Scientist: The target is an ASCH domain-containing protein from Alphaproteobacteria: MSSIGQDEGGSGVTLTELRAKYPGAETSIFGDSATLSAELLALVRKGVKRATCTAMADVASGEDAMPQIGRIDIFTTFDGRPALATRTLELRLVRFCDMTEEMALAEGEDETLAGWQEGHGRYYRRLGIFAPDMELIWERFEVVEDLGAVD

The starting design is a 72-residue minibinder: GPPPVTMTREDVYRVVAEVYAELPPDSTADEVEAAVYRRIPRIKAAHGGDYPEQVIIEIHAAIRRVRREAAQ

Predicted structure:
């Protein structure tokens, strides 16, 4: 009933509907806690964060999906509500110790390469997978749809 | 248009496993990658930038899986 309800655009979208809209889409979450996830989603929404890393160890174990150029992916809030649809534009295989400042700053989380190393080092140590030569899949992406969910 | 990428993740894994079994056990990931390219030269020649980094990433993921299995 149009006269009673609000326009419910993205507010009612389910993951099932999104997978139908974007065949082959995989779901992901930024970070390892609700607080970090919310911060990272906000950075993407502001346009500051345009890249992210996935650890090769997590792809090889099946913990994370393999990134794929051109694929639309659904990033959710930490509790699983659809937040953003993204398209992968570029991939690079890089070791942690070989990260460049340009690639690090594109993640939008840090002001310097050293800051990126400190923050990401803490993150990977918390996950139990850190090594200076650990392989990362650096991914540059664009937002194709803001699905609305916020923490 | 360019031919579709026909190799699945499991196709890459199978080729990597075969190459790994043929090389010395202390071969580096770069050495295994190079041997995979020799087995599948069409991937390297398709270059035009189609999926070069995507393929490299898939090979390295497969190397980790094969090494984990060999260590058991």
């Amino acid at each position: 009933m149009s006269s009673i309800g609000q326009d419910e655009g993205g507010s009612g979208v389910t993951l099932t509907e999104l997978r139908a809209k974007y065949p082959g889409a995989e779901t992901s979450i930024f970070g390892d806690s609700a607080t970090l996830s919310a911060e990272l989603l906000a950075l993407v929404r502001k346009g500051v964060k345009r890249a992210t890393c996935t650890a090769m160890a997590d792809v090889a174990s099946g913990e994370d999906a393999m990134p794929q150029i051109g694929r639309i992916d659904i990033f959710t809030t930490f509790d699983g509500r659809p937040a953003l649809a993204t398209r992968t534009l570029e991939l690079r295989l890089v070791r942690f110790c070989d990260m460049t400042e340009e690639m690090a700053l594109a993640e939008g989380e840090d002001e310097t390469l050293a800051g990126w190393q400190e923050g990401h080092g803490r993150y990977y140590r918390r996950l139990g997978i850190f090594a200076p030569d650990m392989e990362l899949i650096w991914e540059r992406f664009e937002v194709v749809e803001d699905l609305g969910a916020v923490d | 248009g360019p031919p579709p990428v026909t190799m699945t993740r499991e196709d890459v894994y199978r080729v990597v496993a075969e190459v790994y079994a043929e090389l010395p056990p202390d071969s580096t990931a770069d050495e295994v990658e190079a041997a995979v390219y020799r087995r599948i030269p069409r991937i390297k020649a398709a270059h035009g930038g189609d999926y070069p980094e995507q393929v490299i990433i898939e090979i390295h993921a497969a190397i980790r899986r094969v090494r984990r299995e060999a260590a058991q």

How does it sit?

Colleague: Every structure and binding outcome here comes from computation, not experiment. The binder lays its third helix across the target's strand residues Leu91, Leu93, Glu135 and Ile137, its loop from Met66 to Ile69, and its helix bearing Met56, Ala57 and Ala60.

Scientist: Binder Gln54, on that third helix, hydrogen-bonds to the backbone of target Pro67 and Ile69 and rests against Gln68. What does Gln54Val do?

Colleague: Predicted affinity is far lower, and the mutant cannot be placed reliably on the target. Valine's side chain makes no hydrogen bonds, so an anchor is probably lost. The starting design remains our template.

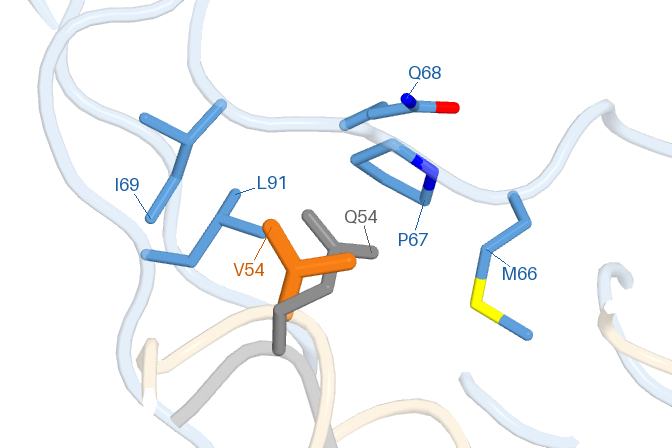
Gln54Val overlaid on the earlier design's pose near target Pro67, Gln68 and Ile69, with the old side chain gray, the new one orange and target residues blue. Dashes in these pictures mark polar contacts in a single prediction; a bond that most other predictions lack is treated as absent in the text.

Scientist: Further along, binder Arg64 lies against target Met56, Ala57 and Ala60. And Arg64Tyr?

Colleague: That has higher predicted affinity and becomes the template. Tyrosine keeps those contacts and adds target Glu135, while binder His60 gains target Met56. An aromatic ring may suit this largely nonpolar patch better than a flexible, charged chain.

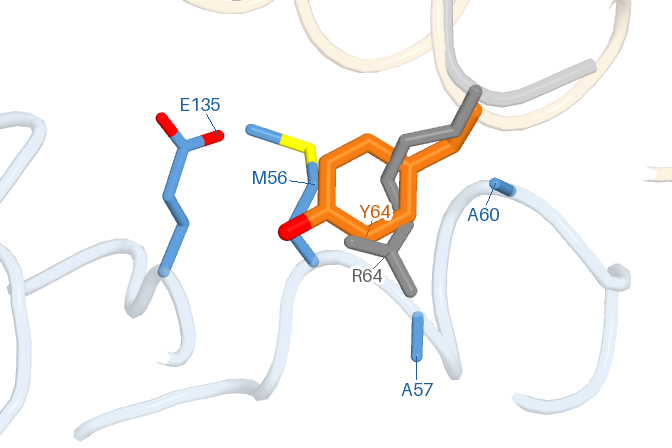
Arg64Tyr with target Met56, Ala57, Ala60 and Glu135.

Scientist: What about Ile57Glu? This third-helix isoleucine nestles among target Met66, Leu91, Leu93 and Ile137.

Colleague: The swap gives far lower predicted affinity, with no dependable binding arrangement. Burying a charge among hydrophobic side chains is probably too costly.

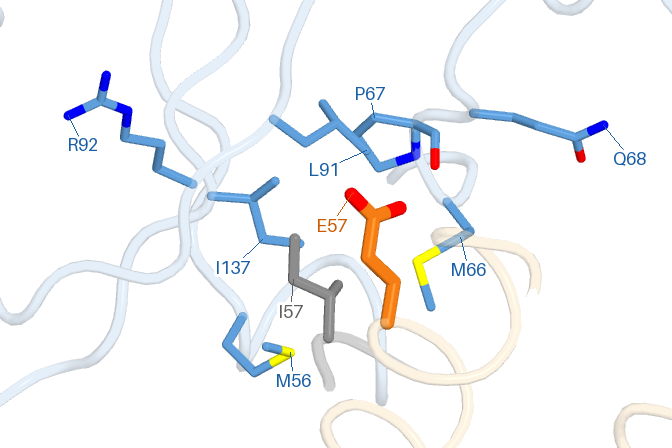
Ile57Glu overlaid on the earlier design's pose near target Met66, Leu91 and Ile137.

Scientist: Asp30, on the binder's second helix, only grazes target Arg95. How does Asp30Trp fare?

Colleague: Predicted affinity is higher, so the swap joins the template. Tryptophan makes no lasting target contact, which leaves the gain unexplained.

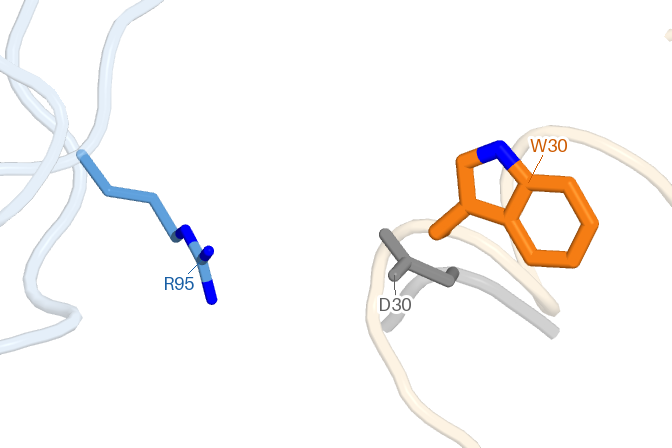
Asp30Trp with target Arg95.

Scientist: Tyr20, on the binder's first helix, has no consistent contact with the target. What happens with Tyr20Ile?

Colleague: It is carried forward, with higher predicted affinity. Isoleucine doesn't engage the target either. An effect on the binder's own fold is possible, but the contacts don't say.

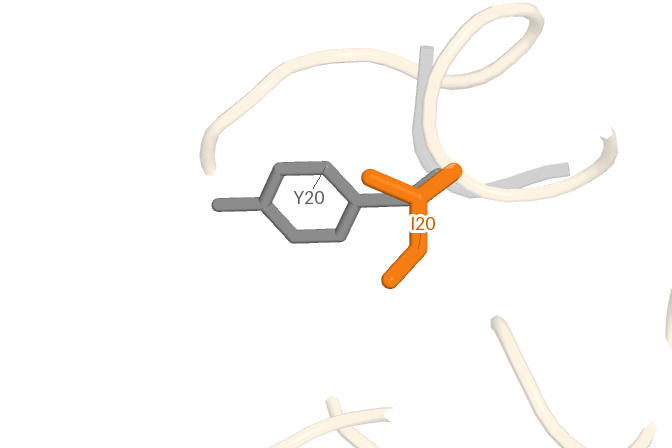
Tyr20Ile, with no target residue near enough to draw.

Scientist: Back on the third helix, binder Glu58 leans on target Met66. What does Glu58Ser give?

Colleague: Much lower predicted affinity. Serine hardly reaches that methionine, and binder Arg9 and His47 both lose their contacts with target Gln68. Glutamate may help organize the binder side chains facing this loop.

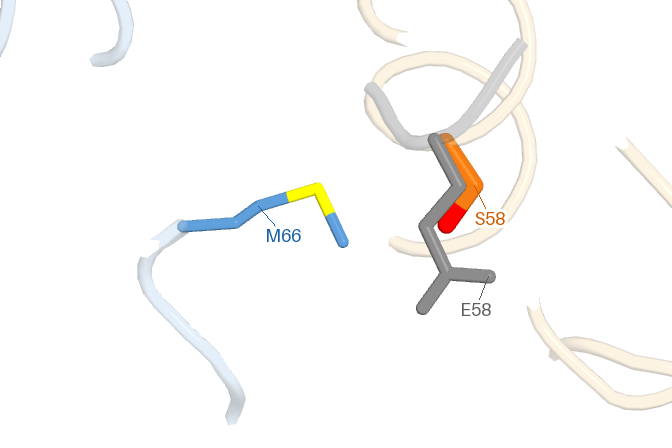
Glu58Ser with target Met66.

Scientist: Suppose binder Gln54, with its backbone bonds to target Pro67 and Ile69, is swapped as Gln54Tyr?

Colleague: Predicted affinity ends up far lower. Tyrosine finds no stable target contact, and binder Arg9 loses target Met66 and Gln68, although binder Tyr64 gains a backbone bond to target Glu135. The rigid ring presumably cannot place its hydroxyl where glutamine's amide sat.

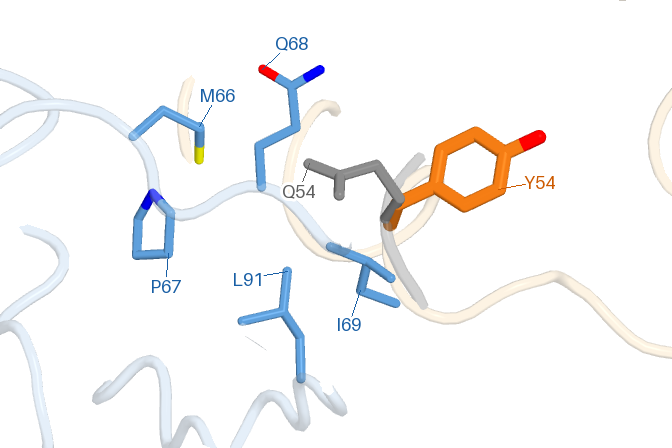
Gln54Tyr with target Met66, Pro67, Gln68 and Ile69.

Scientist: Tyr51, in a binder loop, touches target Ile69, Glu90 and Leu91 and bonds to that leucine's backbone. And Tyr51Asp?

Colleague: Predicted affinity is about the same, and the template keeps tyrosine. Aspartate retains only target Ile69, so the other contacts may contribute less than they appear to.

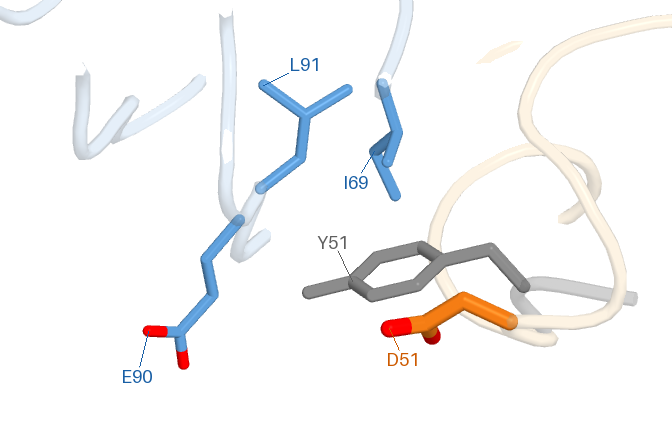
Tyr51Asp with target Ile69, Glu90 and Leu91.

Scientist: Binder Ile56 just brushes target Leu93 from the third helix. What comes of Ile56Tyr?

Colleague: The mutant's predicted affinity is far lower. Tyrosine settles against that leucine, and binder Ile57 gains target Arg92 and Leu93, but binder His47 loses target Gln68 and binder Tyr51 loses target Leu91. The bulkier ring may shift how the binder sits.

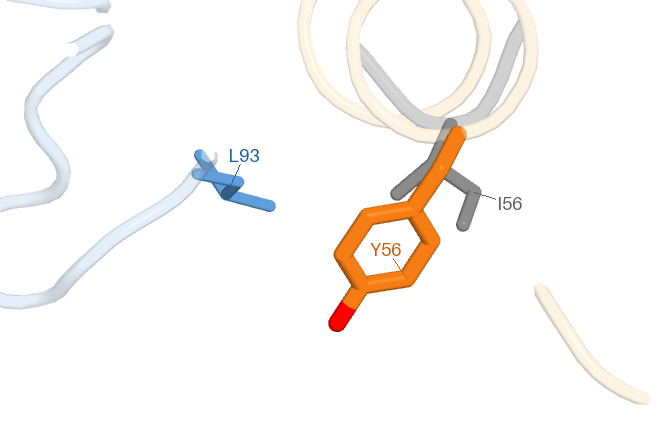
Ile56Tyr with target Leu93.

Scientist: A turn along, binder His60 contacts target Met56 and Leu93 and hydrogen-bonds to Glu135. How about His60Arg?

Colleague: It lowers predicted affinity. Arginine keeps those partners and forms a salt bridge with the glutamate, yet binder Tyr51 loses target Leu91 and binder Glu53 loses target Arg92. Accommodating the longer chain may cost more than the charge pair returns.

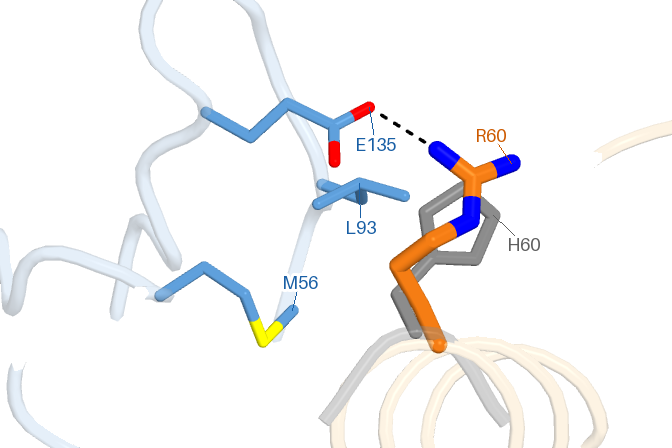
His60Arg with target Met56, Leu93 and Glu135.

Scientist: Early in that helix, binder Glu53 rests on target Leu91 and Arg92 and bonds to the backbone of Leu93. What does Glu53Tyr do?

Colleague: Predicted affinity is lower. Tyrosine touches only target Arg92. The likely cost is the backbone hydrogen bond, which a carboxylate is well suited to accept.

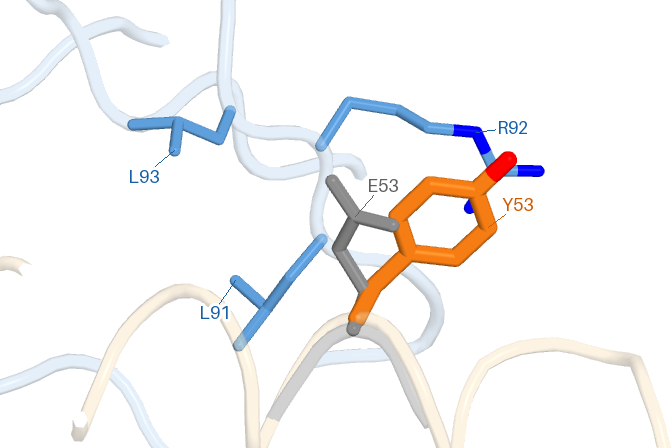
Glu53Tyr with target Leu91, Arg92 and Leu93.

Scientist: Toward the helix's other end, binder Arg65 meets target Ala60. And Arg65Lys?

Colleague: Predicted affinity is essentially unchanged, so arginine stays. Lysine makes the same contact, and either long, positive side chain seems to serve.

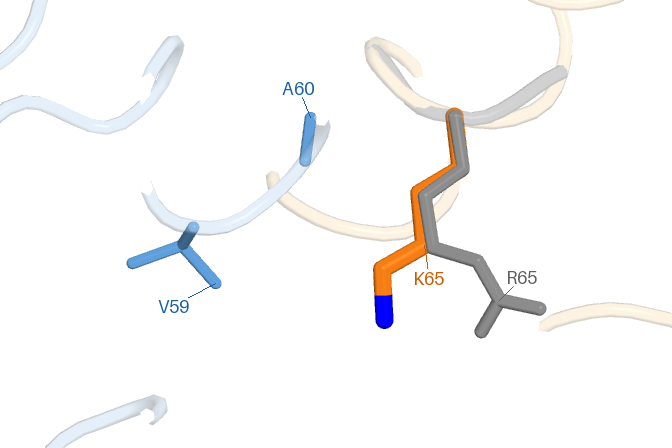
Arg65Lys with target Val59 and Ala60.

Scientist: What about Gln54Val on the present template, where the glutamine still bonds to the backbone of target Pro67 and Ile69?

Colleague: Here predicted affinity is lower. Valine merely skims target Ile69, and binder Tyr51 loses target Leu91, though binder Ile57 gains target Leu93. The drop is smaller than before, perhaps because the retained swaps cushion the missing bonds.

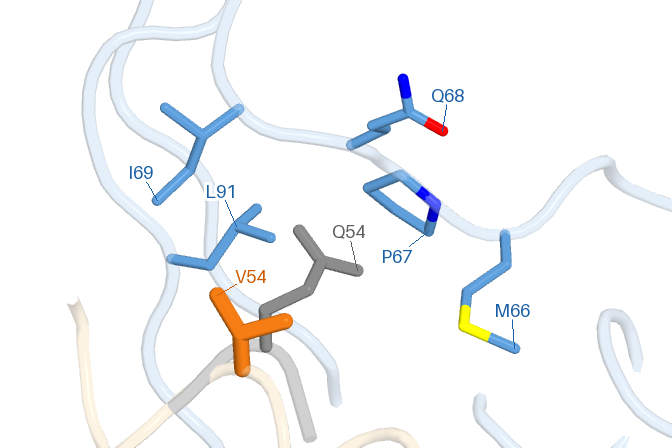
Gln54Val with target Pro67, Gln68, Ile69 and Leu91.

Scientist: Gly48, in a binder loop, lightly touches target Gln68 and Ile69. How does Gly48Ile compare?

Colleague: It comes out lower in predicted affinity. Isoleucine's contact is just as faint, while binder Arg9 loses its bond to target Gln68 and binder Tyr51 no longer rests against target Leu91. The binder loop may need glycine's backbone freedom.

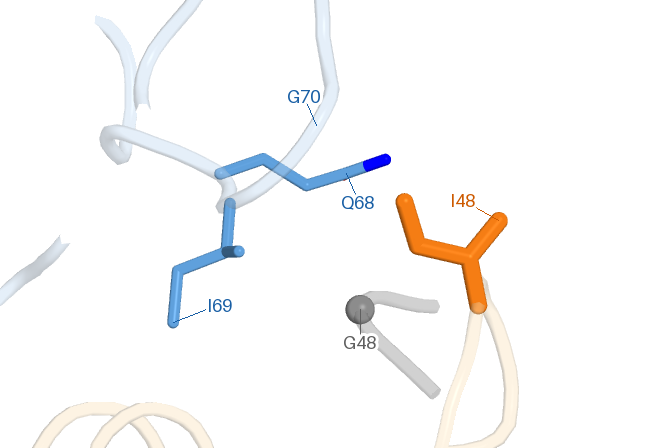
Gly48Ile with target Gln68, Ile69 and Gly70.

Scientist: Take binder Glu58 again, lying against target Met66. What follows from Glu58Arg?

Colleague: Far lower predicted affinity. Arginine still contacts the methionine and binder Gln54 gains target Leu91, but binder His47 loses target Gln68 and binder Tyr51 loses its backbone bond to target Leu91. Since both serine and arginine fall short, glutamate's negative charge may matter beyond its reach.

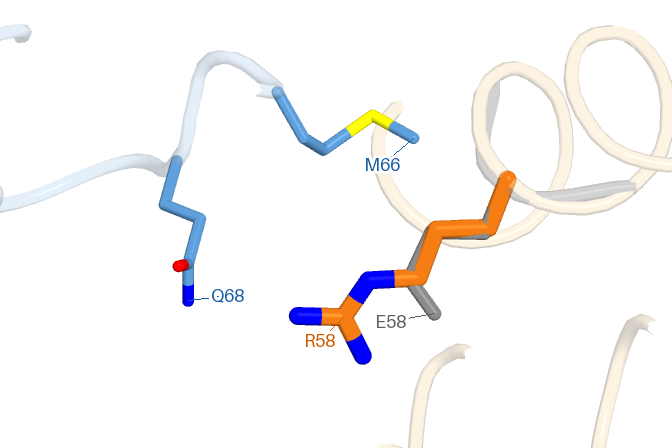
Glu58Arg with target Met66 and Gln68.

Scientist: And Glu53Lys, replacing the glutamate that touches target Leu91 and Arg92 and bonds to the Leu93 backbone?

Colleague: Predicted affinity is lower than the template's. Lysine only brushes target Leu91. It cannot accept the backbone bond, and target Arg92 may repel it.

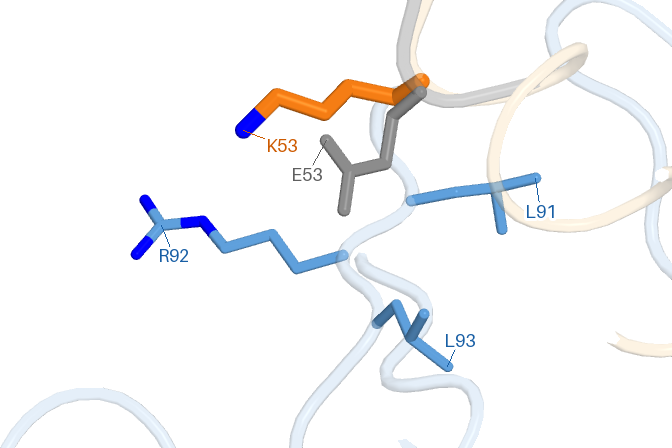
Glu53Lys with target Leu91, Arg92 and Leu93.

Scientist: Binder Ala61, mid-helix, makes glancing contact with target Met56, Val59, Ala60 and Met66. What about Ala61Lys?

Colleague: This mutant has lower predicted affinity. Lysine presses against target Val59, Ala60 and Met66, but binder Arg9 loses target Met66 and binder His60 loses target Met56. A long, charged chain probably crowds this nonpolar spot.

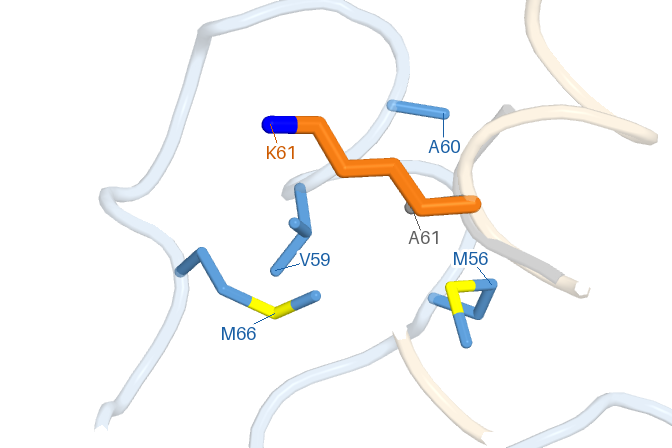
Ala61Lys with target Met56, Val59, Ala60 and Met66.

Scientist: Binder His60 spans target Met56, Leu93 and Glu135, bonding to the glutamate. What does His60Ile do?

Colleague: It leaves predicted affinity far lower. Isoleucine keeps only target Met56, and binder Arg9 loses target Met66 and Gln68, although binder Glu53 gains a salt bridge with target Arg92. Taken with the arginine mutant, this suggests the site needs both histidine's compact shape and its hydrogen bond.

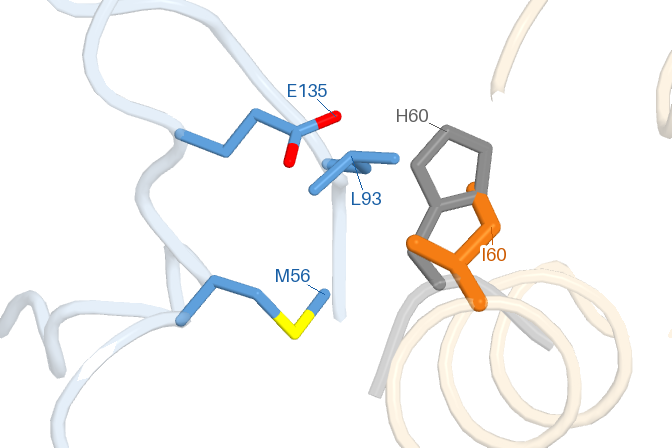
His60Ile with target Met56, Leu93 and Glu135.

Scientist: Which design is best overall?

Colleague: The template carrying Tyr20Ile, Asp30Trp and Arg64Tyr. Its predicted affinity is far higher than the starting design's, and its interface is modelled with confidence.

Its sequence is: GPPPVTMTREDVYRVVAEVIAELPPDSTAWEVEAAVYRRIPRIKAAHGGDYPEQVIIEIHAAIYRVRREAAQ

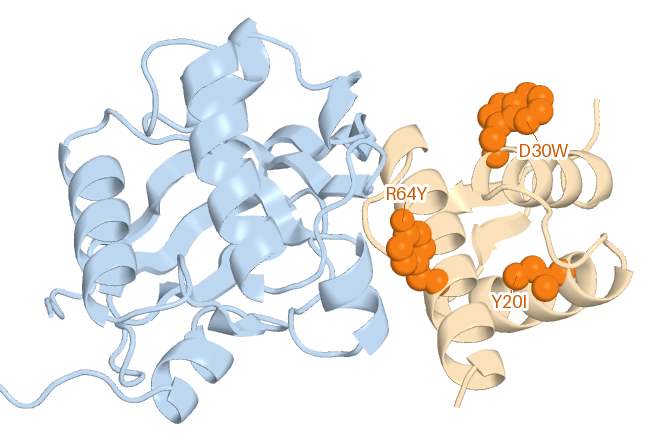
The whole final complex, with the target pale blue, the binder pale orange and side chains that differ from the start as orange spheres.

Scientist: So what does this target want from a binder?

Colleague: The predictions favor a helix with a hydrophobic center flanked by well-placed hydrogen bonds. Binder Ile57 supplies the center, against target Met66, Leu91 and Ile137. Around it, binder Gln54 offers an amide to the target's loop backbone, binder Glu53 a carboxylate to its strand backbone, and binder His60 a compact polar ring to target Glu135. They also favor binder Glu58 beside target Met66, and aromatic Tyr64 against the target's helix.

Elsewhere on the binder, Ile20 and Trp30 are preferred for reasons the contacts don't reveal, while aspartate at 51 and lysine at 65 are tolerated. The predictions argue against burying a charge at 57, reversing the charge at 53 or 58, giving up the hydrogen bonds at 53, 54 or 60, and adding bulk at 48, 56 or 61, even where the larger side chain touches more of the target.